Biochemist: The target is a type II toxin-antitoxin system RelE/ParE family toxin from Gammaproteobacteria.

Target sequence: MGNQSTTIRITKTFDNTVDSAISHLALYTNEDDVIDRVIALINHFETHVLDNPYIYSRCIELTQLGVASVREFNYDGFRILYEVQKNRDDSLTIEVLLLLLQNQSIQNQLIEHCLLYK

Starting binder: MSNREGETLLERRIREVREAKEEFESKGGNDEKAFYALMFNLSVAIDVAEDEEEGEISEEDEELLEEVLELVNSKL

Structure prediction before any mutation:
């Protein structure tokens, strides 16, 4: 196998945070425009991380909590948190964990989306 | 702690929960930062454990996740 295979795994928590972000922003602007922004965000993210999984810096907030493996992509007022998993066959899985708006704290998102709604 | 060579995603997430639980307890069970790190690791592990494509969780590991979930909920 000449190339290392890379795939993306979308978590349920990420999907929930995407839905929450769309619902919030749609209160202030056209929902179709918000959806278009989110599609562009995800496409841009996927294009770049599939090419280079380690392209974006580690998330400072999570590093300060002792979680140093999570990386952060910032685009158009959004933050995507993700990790890179190296599998037994040397393939890579990019695990997409959370979407945040730029002014949201990770602690608040954990409370709202990670445990209380499971 | 990042993944280790030969570890599946599920095995990694379970290990990270165990480590975060131990870290939280070692700090007296009241450290806010360790608590949020435990919440994060737990949430990610539960997501992976519910994913049939990532393998089947052992009874031992499932009991760990349930124990940690009860611990976290007791402090919320």
């Amino acid at each position: 196998m000449g190339n290392q295979s890379t795939t993306i795994r979308i978590t349920k928590t990420f999907d929930n945070t995407v839905d929450s972000a769309i619902s919030h922003l749609a209160l202030y602007t056209n929902e179709d425009d918000v959806i278009d922004r989110v599609i562009a965000l995800i496409n841009h993210f996927e294009t770049h991380v599939l090419d280079n999984p380690y392209i974006y810096s580690r998330c400072i907030e999570l590093t300060q909590l002792g979680v140093a493996s999570v990386r952060e992509f910032n685009y158009d007022g959004f933050r995507i948190l993700y990790e890179v998993q190296k599998n037994r066959d040397d393939s890579l899985t990019i695990e997409v964990l959370l979407l945040l708006l730029q002014n949201q704290s990770i602690q608040n998102q954990l409370i709202e989306h990670c445990l209380l709604y499971k | 702690m990042s993944n280790r060579e030969g570890e599946t995603l599920l095995e990694r997430r379970i290990r990270e929960v165990r480590e975060a639980k131990e870290e939280f307890e070692s700090k007296g069970g009241n450290d806010e930062k360790a608590f949020y790190a435990l919440m994060f690791n737990l949430s990610v592990a539960i997501d992976v454990a519910e994913d049939e494509e990532e393998g089947e969780i052992s009874e031992e590991d499932e009991e760990l996740l349930e124990e940690v979930l009860e611990l976290v909920n007791s402090k919320l």

Structural biologist: Every structure and binding outcome here comes from computation, with nothing measured experimentally.

Biochemist: Do K33R, F40M, S43P and D51P together make the binder stickier?

Structural biologist: No, it is predicted to be far less sticky, with no reliable bound arrangement. Binder Phe40 originally fills a hydrophobic patch around target Leu62, Val67, Val70, Leu97 and Leu110, and binder Asp51 pairs with target Arg9. Proline at 43 may also distort the second helix, but no single mutation can be blamed.

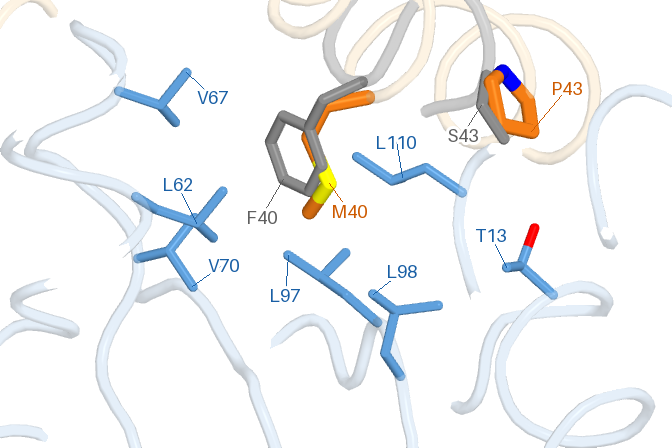
F40M and S43P near target Thr13, Val70 and Leu110, with old side chains gray, new ones orange and target residues blue. Dashes in these pictures mark polar contacts in a single prediction; some don't hold up in repeat predictions, and the text doesn't count them.

Biochemist: Does binding survive R12K intact?

Structural biologist: Yes, and it is predicted to improve, making this the current lead. In the first helix, lysine keeps arginine's salt bridge to target Glu83 and rests against target Gln85 instead of hydrogen-bonding to it. Other contacts come and go, without clearly explaining the gain.

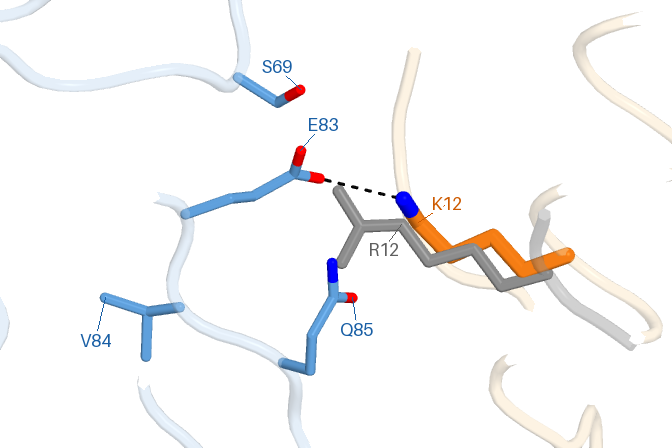
R12K beside target Glu83 and Gln85.

Biochemist: After N3Q and R13N, how well does it bind?

Structural biologist: Much less well, the predictions say. Binder position 3 only grazes the target either way, but binder Arg13 loses its salt bridges to target Glu83 and Glu95. A short, neutral asparagine cannot replace that charge, which is the likelier cause.

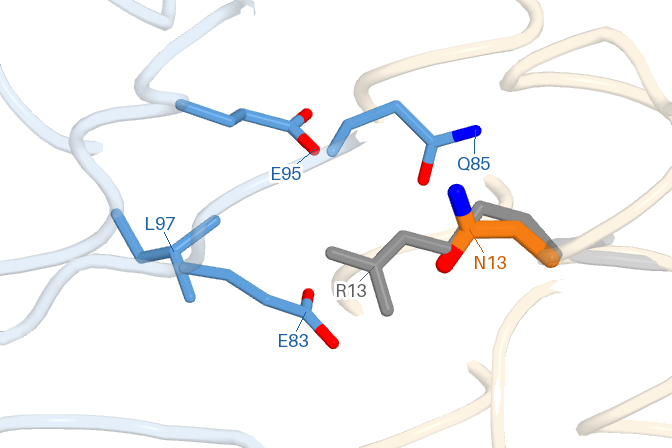
R13N near target Glu83 and Glu95.

Biochemist: What happens to affinity with L9S, R13F, N41D and D51N?

Structural biologist: Predicted affinity falls sharply, and no convincing complex emerges. The binder gives up the charges that pair Arg13 with the target's glutamates and Asp51 with target Arg9. It also loses Leu9, which lies against target Gln85 and Glu95. Any of these could matter.

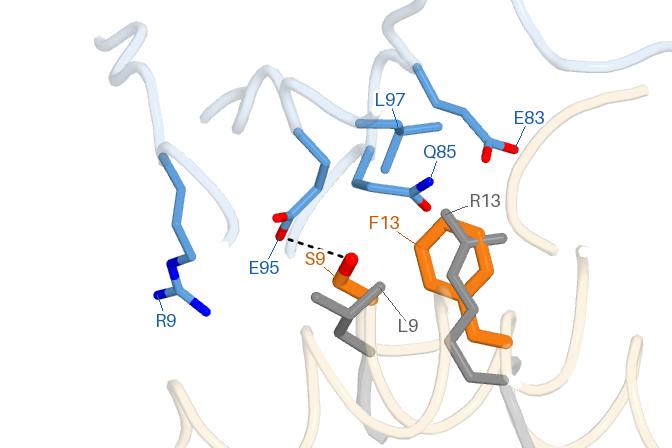
R13F and L9S near target Glu83, Gln85 and Glu95.

Biochemist: Do K12F and D47E make it stickier?

Structural biologist: No, far less sticky in the model, which cannot place it with confidence. Phenylalanine cannot form a salt bridge with target Glu83. Binder Asp47 pairs with target Arg9 and hydrogen-bonds to the backbone of target Lys12 and Thr13, a geometry that the longer glutamate might upset.

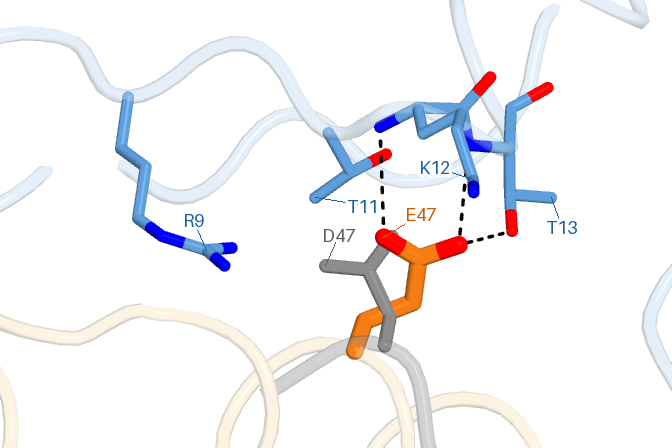
D47E beside target Arg9, Thr11, Lys12 and Thr13.

Biochemist: Does binding come through N3Y intact?

Structural biologist: No, it is predicted to weaken. Tyrosine in the binder's opening loop makes firmer contact with target Lys86, but the salt bridge from binder Lys12 to target Glu83 disappears. The bulky ring may shift the neighboring helix.

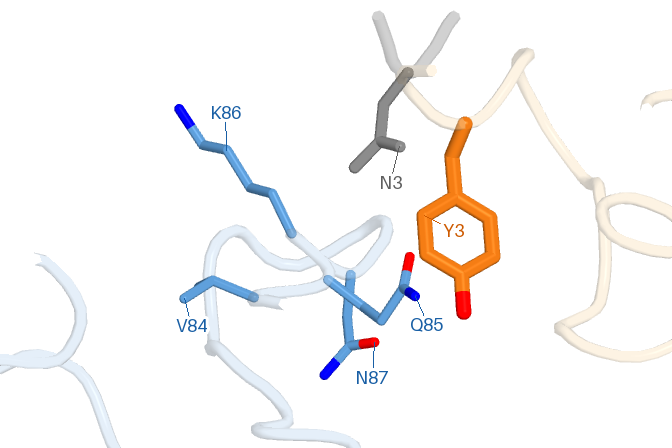
N3Y near target Gln85 and Lys86.

Biochemist: How well does it bind after N3Q, N41Y, V48Y and N73W?

Structural biologist: Less well, by prediction. The new aromatics all find target partners: Tyr41 meets Val67, Tyr48 meets Arg9 and Glu95, and Trp73 meets Leu115 and Leu116. Yet binder Lys12 loses its salt bridge, and binder Met39 leaves target Leu110 and Ile111. Added bulk seems to displace useful contacts.

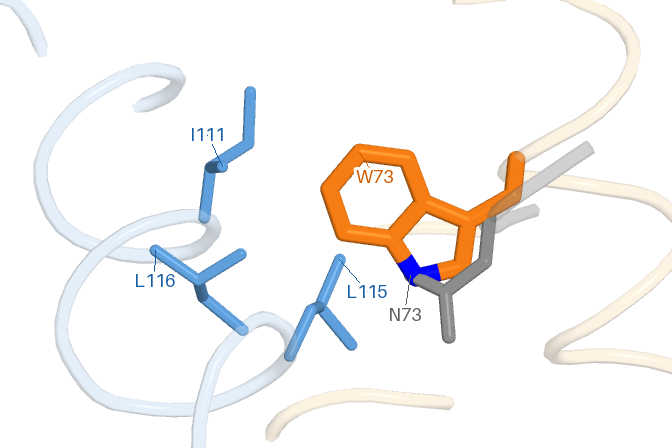
N73W beside target Leu115 and Leu116.

Biochemist: What does F40M alone do to affinity?

Structural biologist: Computed affinity drops steeply. Methionine touches target Leu97 and Leu110 but lets go of Leu62, Val67 and Val70. Being hydrophobic is apparently not enough at this position in the second helix; the broad, rigid ring seems to span the patch as a flexible chain cannot.

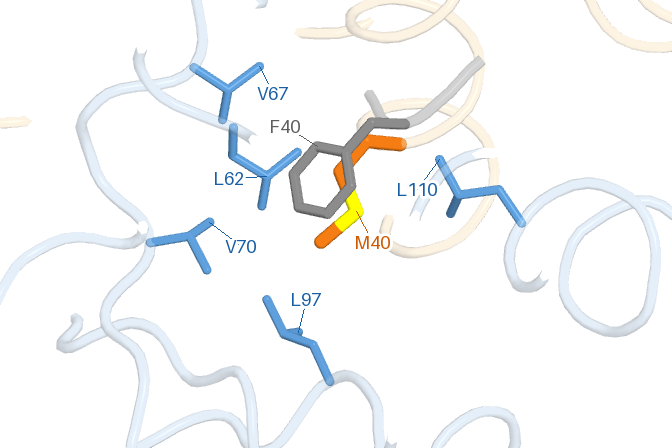
F40M among target Leu62, Val67, Val70, Leu97 and Leu110.

Biochemist: Is it stickier with N3T, G6Y, F40G and D47E?

Structural biologist: No, it is predicted to be much less sticky, and its placement is uncertain. Glycine removes the Phe40 ring and Asp47 is lengthened again. Binder Gly6, whose backbone hydrogen-bonds to target Arg88, also changes. Losing the ring is a likely contributor, given F40M.

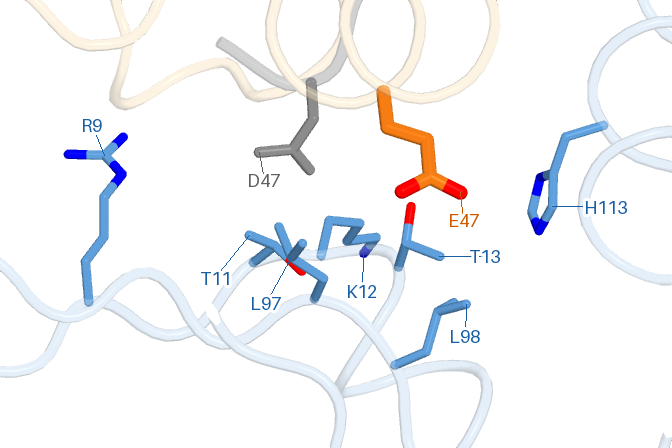
D47E near target Arg9, Lys12 and Thr13.

Biochemist: Does binding survive E7D, R13F, Y36F and L42F?

Structural biologist: No, modelled binding weakens greatly, leaving no trustworthy complex. The binder again lacks Arg13's charge, and Y36F removes the hydroxyl from a residue that hydrogen-bonds to target Gln107 and leans on Leu65. Their separate costs are unknown.

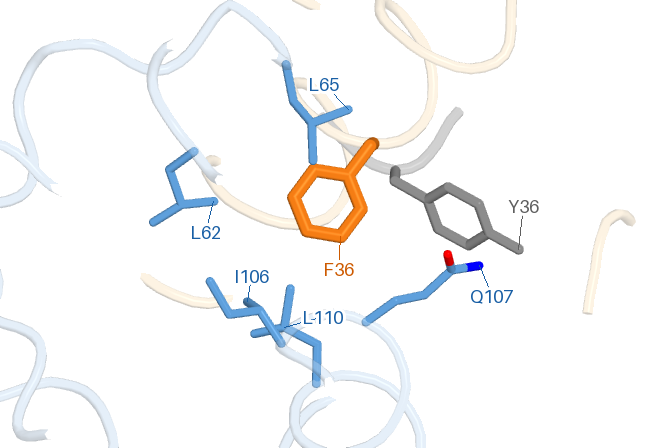
Y36F near target Leu65, Gln107 and Leu110.

Biochemist: How well does it bind after F40R and E54Q?

Structural biologist: Far less well, according to the model, which settles on no dependable position. Arginine would put a charge into the target's hydrophobic patch, while glutamine removes binder Glu54's salt bridge to target Arg9. Both are plausibly harmful.

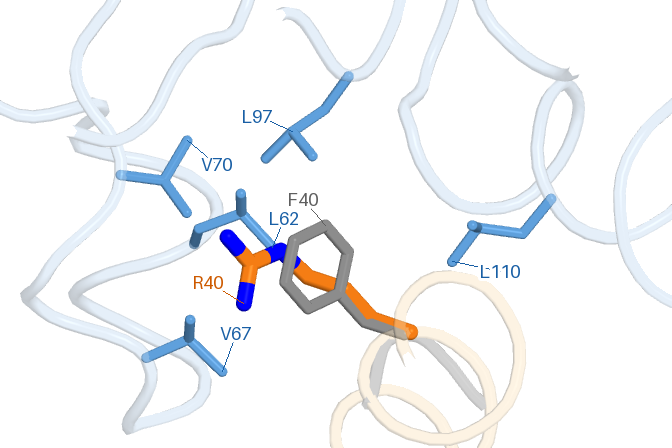
F40R laid onto the earlier design's pose, near target Leu62, Val67, Val70 and Leu110.

Biochemist: What happens to affinity when K33N and I46R are introduced?

Structural biologist: Predicted affinity rises, and both join R12K in the current lead. Like the lysine, binder Asn33 touches target Leu65 and hydrogen-bonds to the backbone of Gln64. Binder Arg46 brushes target Tyr117, where isoleucine had no lasting contact, and binder Tyr36 regains target Ile111. These small shifts don't reveal which mutation helps.

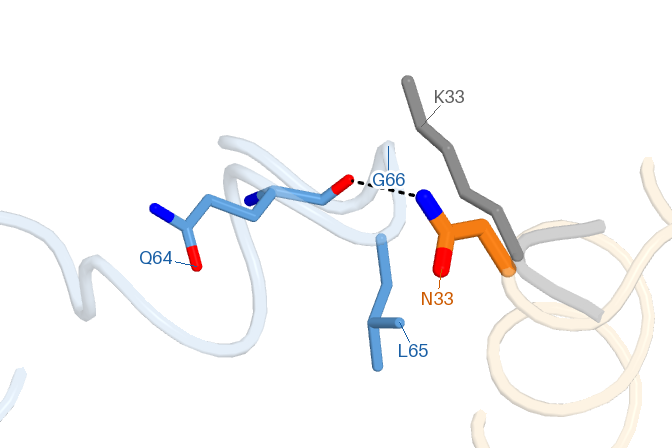
K33N beside target Gln64 and Leu65.

Biochemist: Do M1L, L42R, S43V and V44A make it stickier?

Structural biologist: No, far less sticky by prediction, with no credible docking. The original residues touch the target lightly at most, so their contacts don't explain it. Replacing Leu42 with a charge might disturb the binder's own fold.

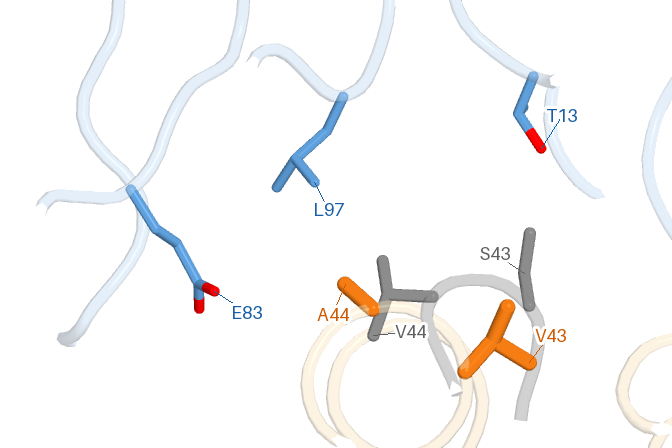
S43V and V44A near target Thr13 and Leu97.

Biochemist: Does binding survive E5P intact?

Structural biologist: Yes, it is predicted to be about the same, and the current lead stays. Neither residue makes lasting contact with the target, and the opening loop presumably accommodates proline's constrained backbone.

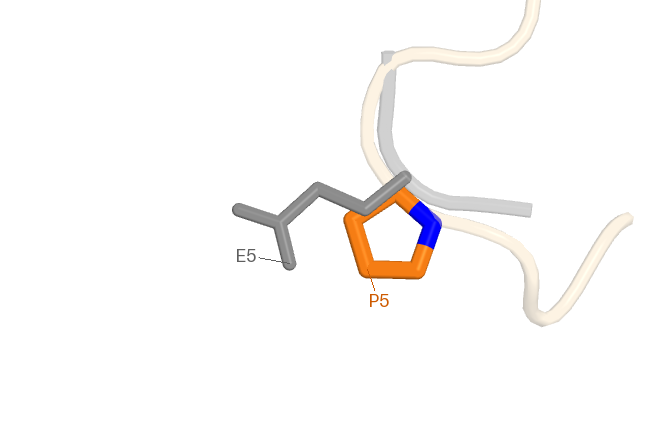
E5P, with no target residue close enough to be drawn.

Biochemist: After the reversals K12R and R46I, how well does it bind?

Structural biologist: Less well, the model suggests. Binder Arg12 still pairs with target Glu83, and binder Ile46 now rests against target Tyr117, but binder Asn33 loses its hydrogen bond to target Gln64. The result fits the earlier preference for lysine at 12, though it doesn't isolate position 46.

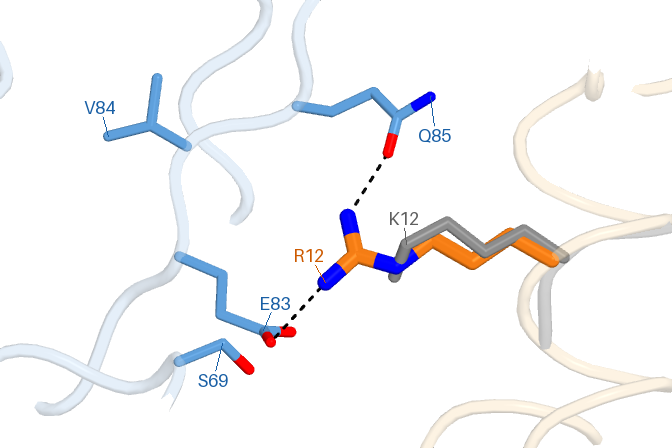
K12R beside target Glu83 and Gln85.

Biochemist: What does V48P do to affinity?

Structural biologist: Expected affinity falls a long way. Valine only skims target Arg9 and Glu95, whereas proline meets target Lys12, with a backbone hydrogen bond. Meanwhile binder Leu9 leaves target Glu95, and hydrogen bonds to target Gln85 and Gln64 vanish. Proline may deform the end of the second helix.

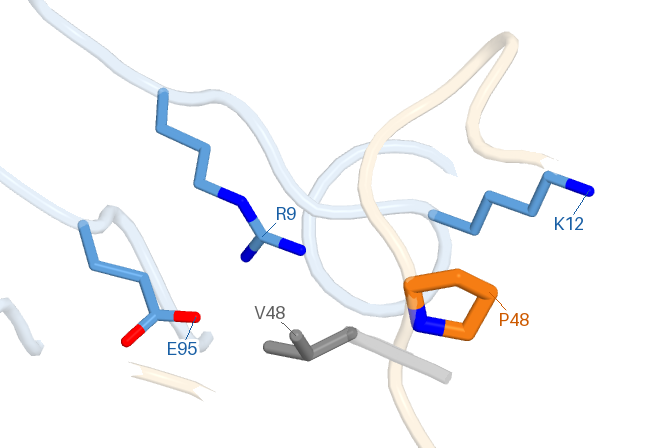
V48P near target Arg9, Lys12 and Glu95.

Biochemist: Does G6N make the binder stickier?

Structural biologist: No, it is predicted to be about equally sticky, so it isn't kept. This loop position hydrogen-bonds to target Arg88 through its backbone, which asparagine can do just as glycine does.

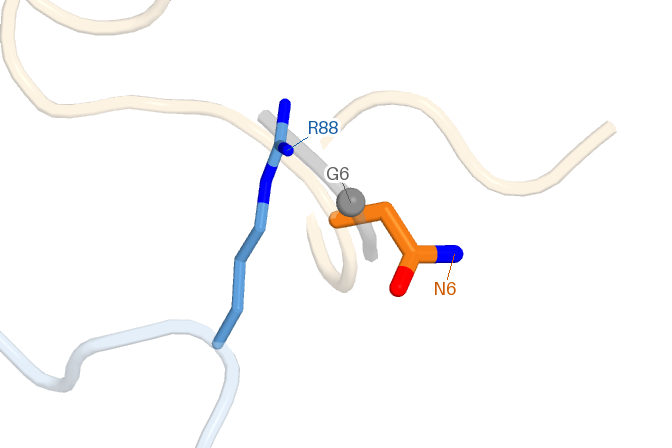
G6N beside target Arg88.

Biochemist: Does binding withstand L69E?

Structural biologist: Yes, computed binding is roughly unchanged, and the current lead stands. In the third helix, leucine just reaches target Tyr117 and glutamate just reaches Leu116. Such marginal contact probably explains why a charge is tolerated.

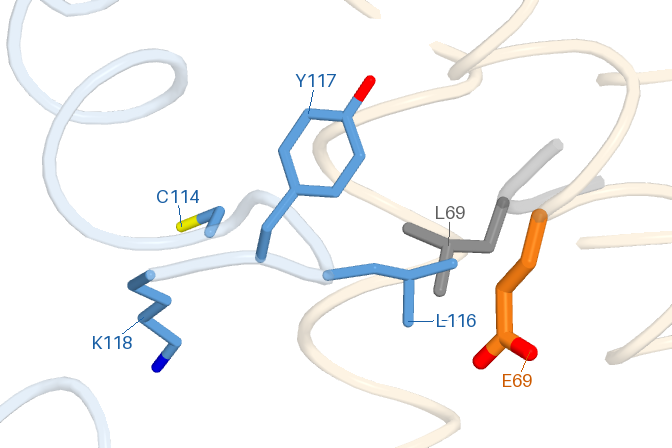
L69E near target Leu116 and Tyr117.

Biochemist: How well does it bind after N3M, E5P, S43I and L69I?

Structural biologist: Better, in the prediction, and all are kept. Binder Ser43 only grazed target Thr13, while isoleucine nestles against Thr13, Leu110 and Cys114. Binder Tyr36 and Val44 gain target Leu110 and Leu97 respectively, although Asp47 loses its salt bridge to target Arg9. Met3 touches only lightly, and Pro5 and Ile69 make no steady contact. Extended hydrophobic packing at 43 is the likeliest explanation, but S43I never appears alone.

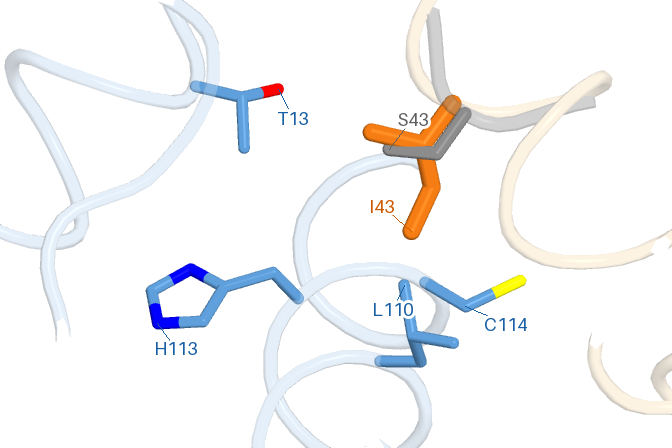
S43I among target Thr13, Leu110 and Cys114.

Biochemist: Which design is best overall?

Structural biologist: That last variant, carrying N3M, E5P, R12K, K33N, S43I, I46R and L69I. It is predicted to bind far better than the starting design, with a confidently modelled interface.

Final binder: MSMRPGETLLEKRIREVREAKEEFESKGGNDENAFYALMFNLIVARDVAEDEEEGEISEEDEELLEEVIELVNSKL

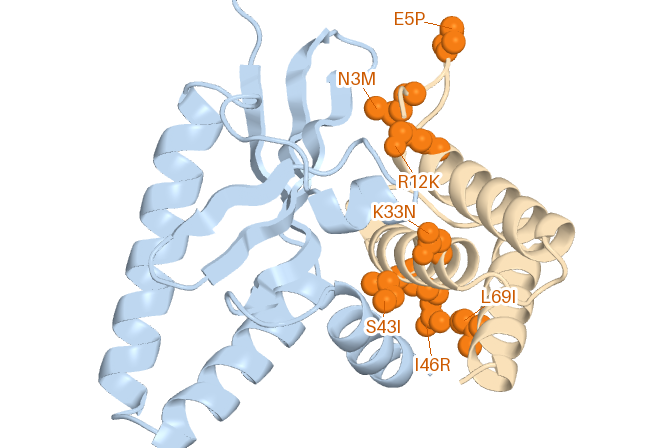
The whole final complex, with the target pale blue, the binder pale orange and side chains that differ from the start as orange spheres.

Biochemist: What does this target want from a binder?

Structural biologist: The predictions favor a hydrophobic face on the binder's second helix, centered on an aromatic Phe40 against target Leu62, Val67, Val70, Leu97 and Leu110. Binder Tyr36, Met39, Ile43 and Val44 extend that face, while Val72 and Leu76 cover target Cys114, Ile111 and Leu115.

They also favor matched charges around it. Binder Lys12, preferred over arginine, pairs with target Glu83, and binder Arg13 pairs with both Glu83 and Glu95. Binder Asp51 and Glu54 engage target Arg9, and the short Asp47 hydrogen-bonds to target Thr13. Support for Arg13 and these acids comes from contacts and combined mutations only.

The predictions argue against replacing Phe40, stripping those charges, putting proline in the second helix, or adding aromatic bulk at the edges at the expense of existing contacts. Binder positions 5, 6 and 69 look more forgiving.